# Designing a minibinder for a bacterial AbiEii/AbiGii toxin family protein

The target is a bacterial nucleotidyl transferase of the AbiEii/AbiGii toxin family.

Target sequence: MLKEISIKVNKILNSKKVDYFIIGRIAVACWGNPVTTLNMDIVISIKKGLEELLDEFAKVGFKFEKERTYKKLMDGKPAKLWYKEDFSIDLRIVRFTIDFESLSSAKKIKIWNNEWKIAAPEELIIYKLGSAKSRDWEDIKSILRNKTIKLDWDRMEYLAKTLQDEFEKNFLKKYEKLRNMRGNY

Starting binder: MPEYDPENAELMIEREDDDGNTVQILAFDGKNKDGNPVTVYIYIIYDPDGTELEREYYEELKQ

Computed backbone of the complex, before any changes:
């Protein structure tokens, strides 16, 4: 079921030549501990054709209210599209500096034998700092423990400083906590 | 250690690491030591010649 719907999503994004990257638990599966999820978090860059993109998702069986979804996306808010009763995608349009950085740094990875653009591990960690729930810290730790990944800590510091300027005062404090964990891994 | 049938393993994720090795994550259904259903993951690293360098197992309880 997850494989079937992921193939449909992949075809839609590629056929519409959408610039995008995947974050969230699918990206964690790529860089941290393997996990299975029923949700796909997609950040897209799209200047024209958003209505047509939404029409393609509707054609393959995604359920959502089109007019409301369009307005949410254009207002910079995430929108959820449901497939059957248990799978969903969370869509949003690029908005923050880290989003534009991620478009350029995204890694091409095969998932179920299809190529996907996945947020780089540095950006994924910094996105997780933004929400910083206990699960987010567990996901970060699993990435830090991954010996197949060499993290660019200077780049992560840059990203954290950028988000501090755009968002929350406490982002550099969260980054300092992250940097203190570096020696544990 | 979960009980598993290797014939049910499917390639979930494939990528390269920075040294040119291939990282594969296989997934399949199994049971943990208490008999509860889990997803078992095999994380495998192959060198560029195809020789297995490392193998790790993970499990996740099914919902």
């Amino acid at each position: 079921m997850l494989k079937e719907i992921s193939i449909k999503v992949n075809k839609i994004l590629n056929s519409k030549k959408v610039d995008y990257f995947i974050i969230g638990r699918i990206a964690v599966a790529c860089w941290g501990n393997p996990v299975t999820t029923l949700n796909m978090d997609i950040v897209i860059s799209i200047k024209k054709g958003l209505e047509e993109l939404l029409d393609e998702f509707a054609k393959v069986g995604f359920k959502f209210e089109k007019e409301r979804t369009y307005k949410k996306l254009m207002d910079g808010k995430p929108a959820k599209l449901w497939y059957k009763e248990d799978f969903s995608i969370d869509l949003r349009i690029v908005r923050f500096t880290i989003d534009f950085e991620s478009l350029s740094s995204a890694k091409k990875i095969k998932i179920w034998n299809n190529e996907w653009k996945i947020a780089a591990p540095e950006e994924l960690i910094i996105y997780k700092l933004g929400s910083a729930k206990s699960r987010d810290w567990e996901d970060i730790k699993s990435i830090l423990r991954n010996k197949t990944i060499k993290l660019d800590w200077d780049r992560m510091e840059y990203l954290a400083k950028t988000l501090q300027d755009e968002f929350e005062k406490n982002f550099l404090k969260k980054y300092e906590k992250l940097r203190n964990m570096r020696g544990n891994y | 250690m979960p009980e598993y049938d290797p014939e049910n393993a499917e390639l979930m994720i494939e990528r390269e690491d920075d040294d040119g090795n291939t990282v594969q994550i296989l997934a399949f259904d199994g049971k943990n030591k208490d008999g509860n259903p889990v997803t078992v993951y095999i994380y495998i690293i192959y060198d560029p010649d195809g020789t297995e360098l490392e193998r790790e197992y993970y499990e996740e309880l099914k919902q």

Nothing here is measured in a lab: structures and outcomes alike are computed predictions.

## Tyr41→His

With Tyr41→His included, the binder is predicted to track the incumbent, our starting design, closely. On the binder's third strand, Tyr41 rests against the target's Pro34 and Val35 and hydrogen-bonds to its Thr36. Histidine keeps the packing and loses the hydrogen bonds, while binder Tyr43 gains contact with Pro34. Those bonds therefore seem dispensable, but a tie leaves the incumbent in place.

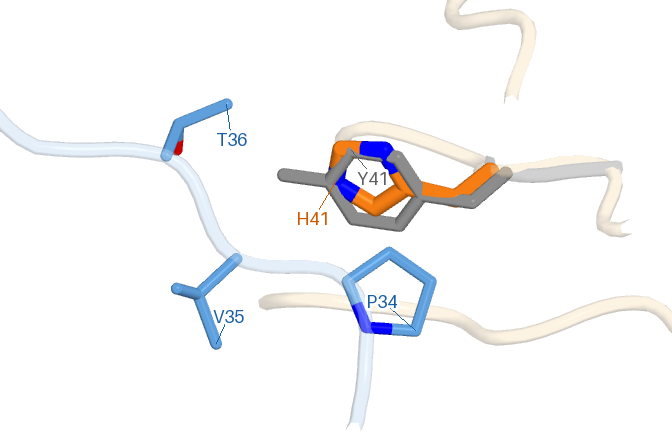
Tyr41→His beside the target's Pro34, Val35 and Thr36, with the old side chain in gray, the new one in orange and target residues in blue. Only one of the repeated predictions is pictured each time, with dashes for its possible hydrogen bonds; the text goes by what most predictions agree on, which may be fewer bonds.

## Glu14→Leu

Following Glu14→Leu, the binder is expected to hold the target far less tightly. Glu14, on the first strand, pairs backbone to backbone with the target's Lys110, and the mutant has no reliable docked structure. Leucine has the same backbone groups, so that contact does not explain the loss.

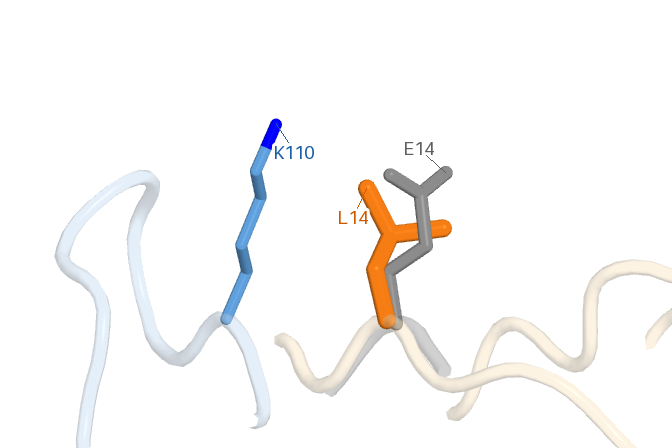
Glu14→Leu next to the target's Lys110.

## Ile13→Val + Val23→Ile

The binder bearing Ile13→Val + Val23→Ile is predicted to stick about as well as the incumbent. Ile13 lies against the target's Ala29, Cys30 and Ile111, and the shorter valine reaches only Cys30. On the second strand, isoleucine at 23 meets the target's Thr148 just as valine does. Both sites stay greasy and branched, which may be why the pair is tolerated. Neither replacement is kept.

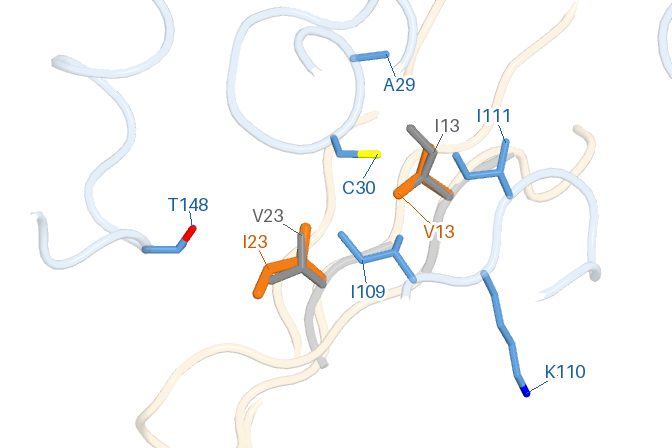
Ile13→Val + Val23→Ile among the target's Ala29, Cys30, Ile111 and Thr148.

## Glu14→Gln + Arg15→Tyr

The mutant Glu14→Gln + Arg15→Tyr is classed as strongly affinity-reducing in the prediction. In the incumbent, Glu14 pairs with the target's Lys110, while Arg15 hydrogen-bonds to the target's Cys30 backbone and Thr148 and lies along Trp31 and Ile109. The mutant cannot be placed with confidence, and this result alone cannot divide the blame.

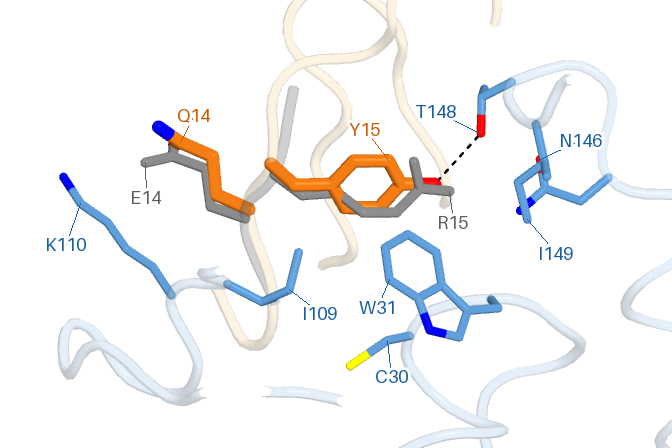
Glu14→Gln + Arg15→Tyr near the target's Cys30, Trp31, Ile109, Lys110 and Thr148.

## Arg15→Glu

As long as Arg15→Glu is present, the binder is expected to fall far short of the incumbent. No trustworthy binding arrangement emerges. Arginine's long arm and hydrogen-bond-donating tip link the target's helix at Cys30 to its loop at Thr148. Glutamate is shorter, oppositely charged and unable to donate to a backbone carbonyl, so it probably cannot make that link.

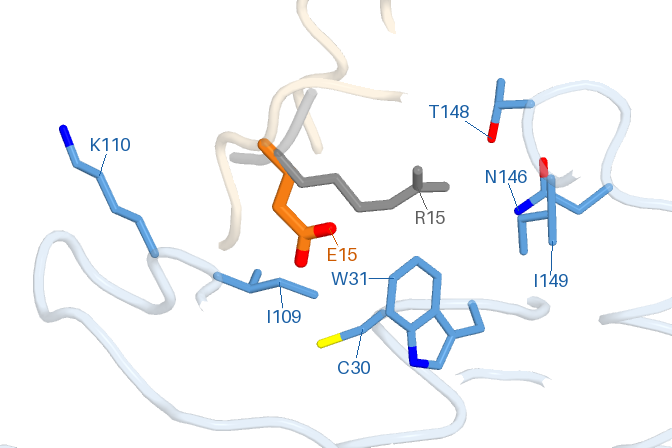
Arg15→Glu laid onto the incumbent's pose, near the target's Cys30, Trp31, Ile109 and Thr148.

## Arg15→Tyr

Following Arg15→Tyr alone, predicted binding is far weaker. Again the binder finds no dependable position, so this replacement is enough to account for the earlier double mutant. Tyrosine has bulk and a hydroxyl, but its rigid ring is probably a poor stand-in for a flexible, charged chain that touches four target residues.

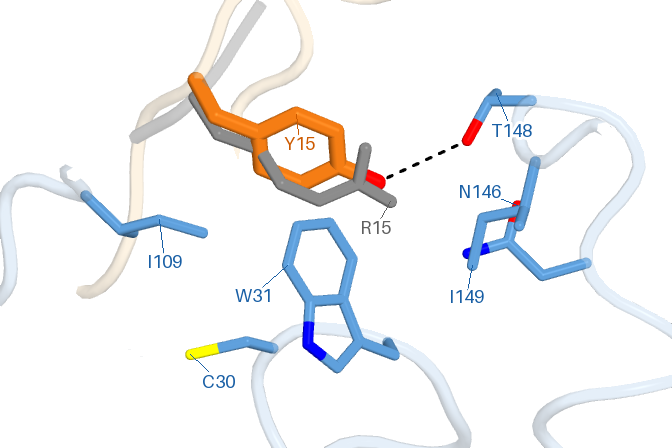
Arg15→Tyr near the target's Cys30, Trp31, Ile109 and Thr148.

## Ala27→Tyr

The binder bearing Ala27→Tyr sticks about as well as the incumbent in the model. Ala27, on the second strand, only grazes the target's Trp112, whereas tyrosine presses against it and adds a hydrogen bond. Elsewhere, binder Glu60 gains packing with the target's Thr36, and binder Tyr58 loses touch with Asn33. The new contacts bring no clear gain, so alanine stays.

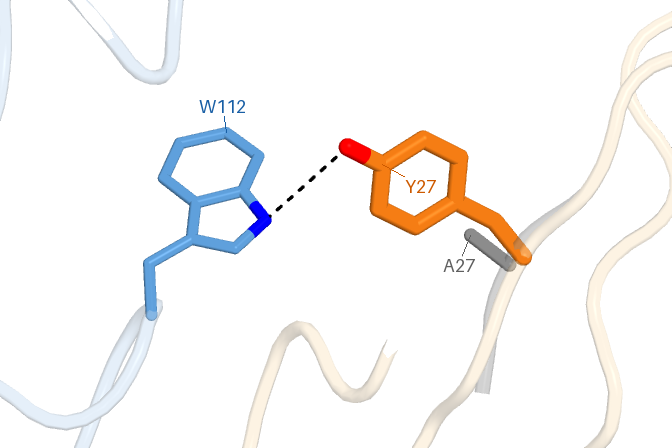
Ala27→Tyr beside the target's Trp112.

## Met12→Gln + Glu14→Arg

For Met12→Gln + Glu14→Arg, the predicted classification is sharply affinity-reducing. Met12 and Glu14 form backbone hydrogen bonds with the target's Trp112 and Lys110 respectively, and Met12 also leans on Trp112. The mutant yields no convincing complex. A polar glutamine may suit that greasy spot poorly, or arginine may be repelled by Lys110, but the two effects cannot be separated.

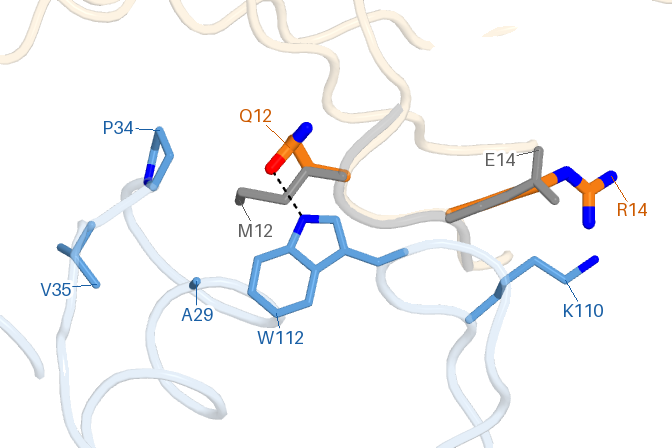
Met12→Gln + Glu14→Arg with the target's Ala29, Pro34, Val35, Lys110 and Trp112.

## Glu10→Leu

With Glu10→Leu included, the binder is predicted to underperform the incumbent. Glu10, on the first strand, forms a salt bridge with the target's Lys3 and touches Trp112. Leucine retains the Trp112 contact but has no charge to offer the lysine, which is the likely cost. Binder Tyr58 also loses contact with the target's Asn33.

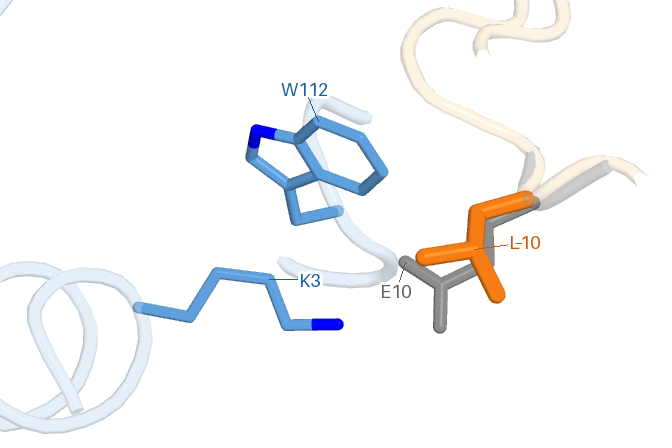
Glu10→Leu with the target's Lys3 and Trp112.

## Met12→Phe + Ile45→Val

Following Met12→Phe + Ile45→Val, the binder should, by prediction, hold on about as tightly as the incumbent. Phenylalanine preserves methionine's contacts with the target's Trp112 and also reaches Ala29 and Ile111. On the third strand, valine at 45 nearly loses the contact isoleucine makes with the target's Thr148. Binder Glu60 also picks up packing against Thr36. A gain and a loss may cancel, or both may be small. The incumbent stays.

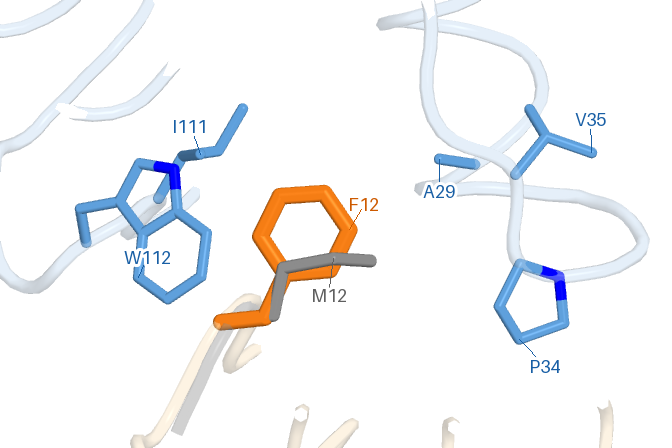
Met12→Phe among the target's Ala29, Pro34, Val35, Ile111 and Trp112.

## Arg15→Lys + Tyr58→Phe

The binder bearing Arg15→Lys + Tyr58→Phe is expected to stick less well than the incumbent. Lysine keeps the hydrogen bond to the target's Cys30 backbone and the Ile109 contact, but gives up Trp31 and Thr148. On the fourth strand, phenylalanine at 58 covers the target's Asn33 and Pro34 just as tyrosine does. The contacts point toward lysine as the cause, suggesting that positive charge alone is insufficient, although neither replacement is tested separately.

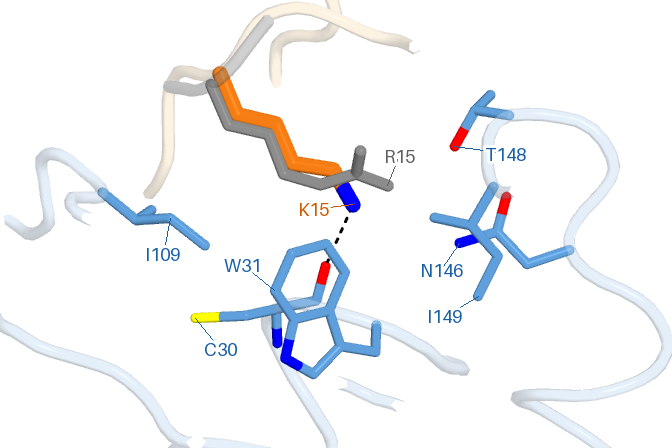
Arg15→Lys near the target's Cys30, Trp31, Ile109 and Thr148.

## Ala27→Asp + Thr39→Gly

The mutant Ala27→Asp + Thr39→Gly is computed to be affinity-reducing. Aspartate, like alanine, only brushes the target's Trp112, and position 39 on the third strand has no consistent target contact either way. The one loss is binder Glu10's packing against Trp112, so the contacts explain little. Aspartate and glycine are both poor strand formers and may unsettle the binder's sheet.

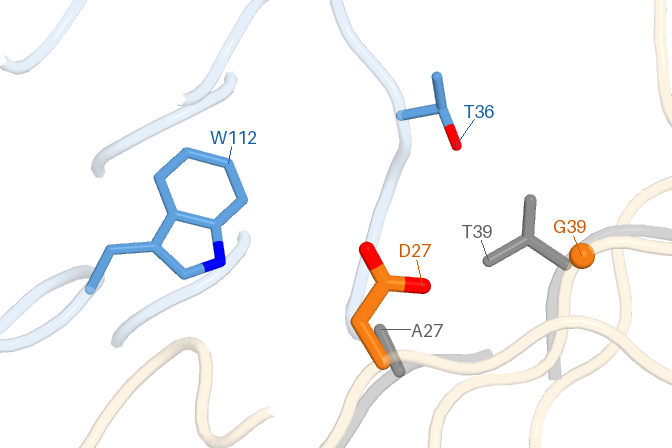
Ala27→Asp + Thr39→Gly near the target's Thr36 and Trp112.

## Met12→Tyr

As long as Met12→Tyr is included, the binder is predicted to outbind the incumbent. Tyrosine retains methionine's packing and backbone pairing with the target's Trp112, spreads onto Ala29, Thr36 and Ile111, and hydrogen-bonds to the backbone of Val35. Binder Tyr41 also gains packing against Thr36.

The ring seems to fill a greasy hollow while the hydroxyl finds a polar partner at its edge. Phenylalanine lacks that hydroxyl, though its accompanying replacement at 45 blurs the comparison. This mutant becomes the incumbent, and Tyr12 is carried forward.

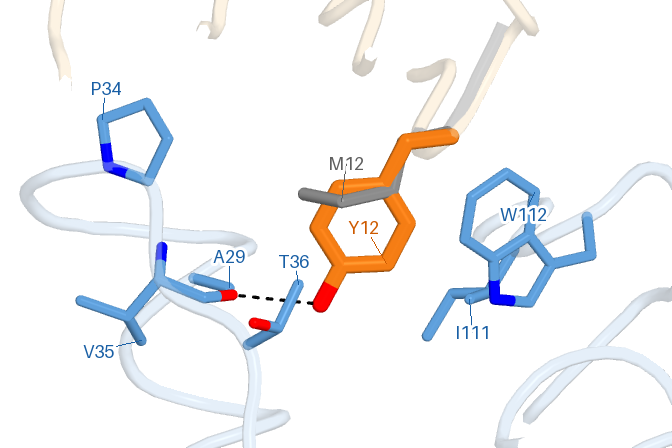
Met12→Tyr among the target's Ala29, Val35, Thr36, Ile111 and Trp112.

## Glu14→Gln

Following Glu14→Gln, predicted binding is about as tight as the new incumbent's. Glutamine preserves the backbone pairing with the target's Lys110, so a negative charge is not required here, at least with Tyr12 present. A polar side chain may suit this spot better than leucine, but the two are tested in different backgrounds. Glu14 stays.

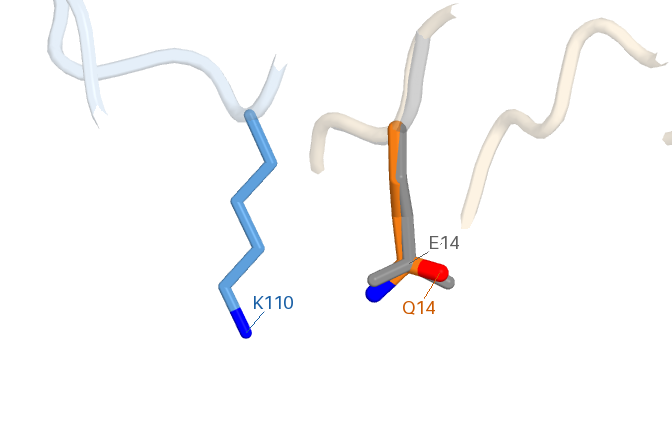
Glu14→Gln next to the target's Lys110.

## Leu11→Ala + Ala27→Asp

The binder bearing Leu11→Ala + Ala27→Asp sticks worse than the incumbent in the prediction. Leu11, on the first strand, skims the target's Trp112 and Asn113, and alanine skims only Trp112. Asp27 gains a faint Trp112 contact, while binder Tyr12 and Tyr41 both lose their packing against Thr36. Such indirect losses suggest a shifted sheet. Asp27 is now common to two weaker mutants, but it is never tested alone.

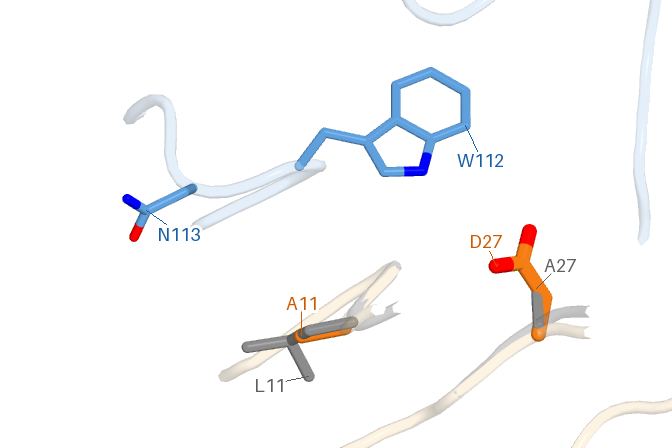
Leu11→Ala + Ala27→Asp near the target's Trp112 and Asn113.

## Tyr41→Phe + Glu60→Gln

For Tyr41→Phe + Glu60→Gln, the predicted classification is affinity-enhancing. Phenylalanine still covers the target's Pro34, Val35 and Thr36, giving up tyrosine's hydrogen bond to the Thr36 backbone. On the fourth strand, Gln60 keeps glutamate's Val35 contact and its bond to that backbone, then adds packing against Thr36 and a hydrogen bond to its side chain.

An amide can both donate and accept hydrogen bonds, which may suit this uncharged loop better than a carboxylate does. The credit belongs to the pair, and both replacements are kept.

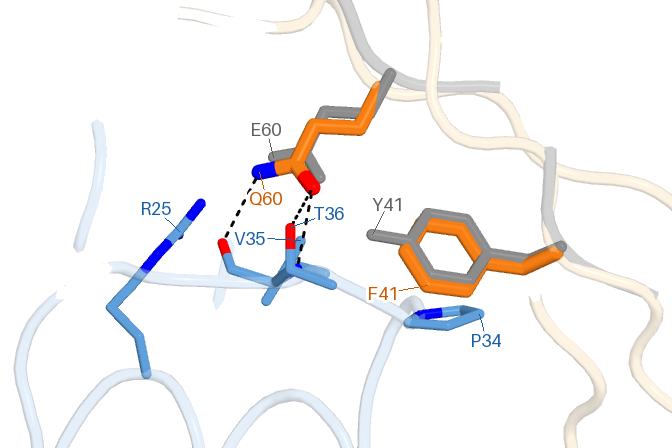
Tyr41→Phe + Glu60→Gln beside the target's Arg25, Pro34, Val35 and Thr36.

## The final design

The best design overall carries Met12→Tyr + Tyr41→Phe + Glu60→Gln. It is predicted to bind far better than the starting binder, with a confidently modelled interface.

Final binder: MPEYDPENAELYIEREDDDGNTVQILAFDGKNKDGNPVTVFIYIIYDPDGTELEREYYEQLKQ

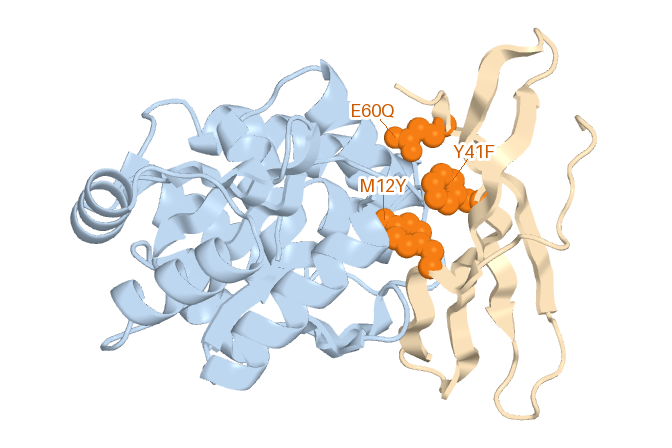
The whole final complex, with the target in pale blue, the binder in pale orange and side chains that differ from the start as orange spheres.

## What this target wants

The predictions favor a binder whose first strand pairs with the target from Lys110 to Trp112 and carries the key side chains. Position 15 does best with arginine, spanning the target's Cys30, Trp31, Ile109 and Thr148. Position 12 prefers tyrosine, for both packing and a bond to the target's Val35 backbone. Position 10 favors an acid facing the target's Lys3, position 13 suits a branched hydrophobic residue, and position 14 accepts glutamate or glutamine.

Along the target's Asn33 to Thr36 loop, the best design places aromatic rings at binder positions 41 and 58 and a neutral amide at 60. Binder Val23 and Ile45 cover the target's Thr148. The final model also shows salt bridges from binder Asp19 and Glu54 to the target's Lys150 and Lys147 respectively, though no mutant tests them.

The predictions argue against replacing Arg15 or putting leucine at 10 or 14. More tentatively, because these come only in pairs, they disfavor Gln12 with Arg14, and Asp27 with either Gly39 or Ala11.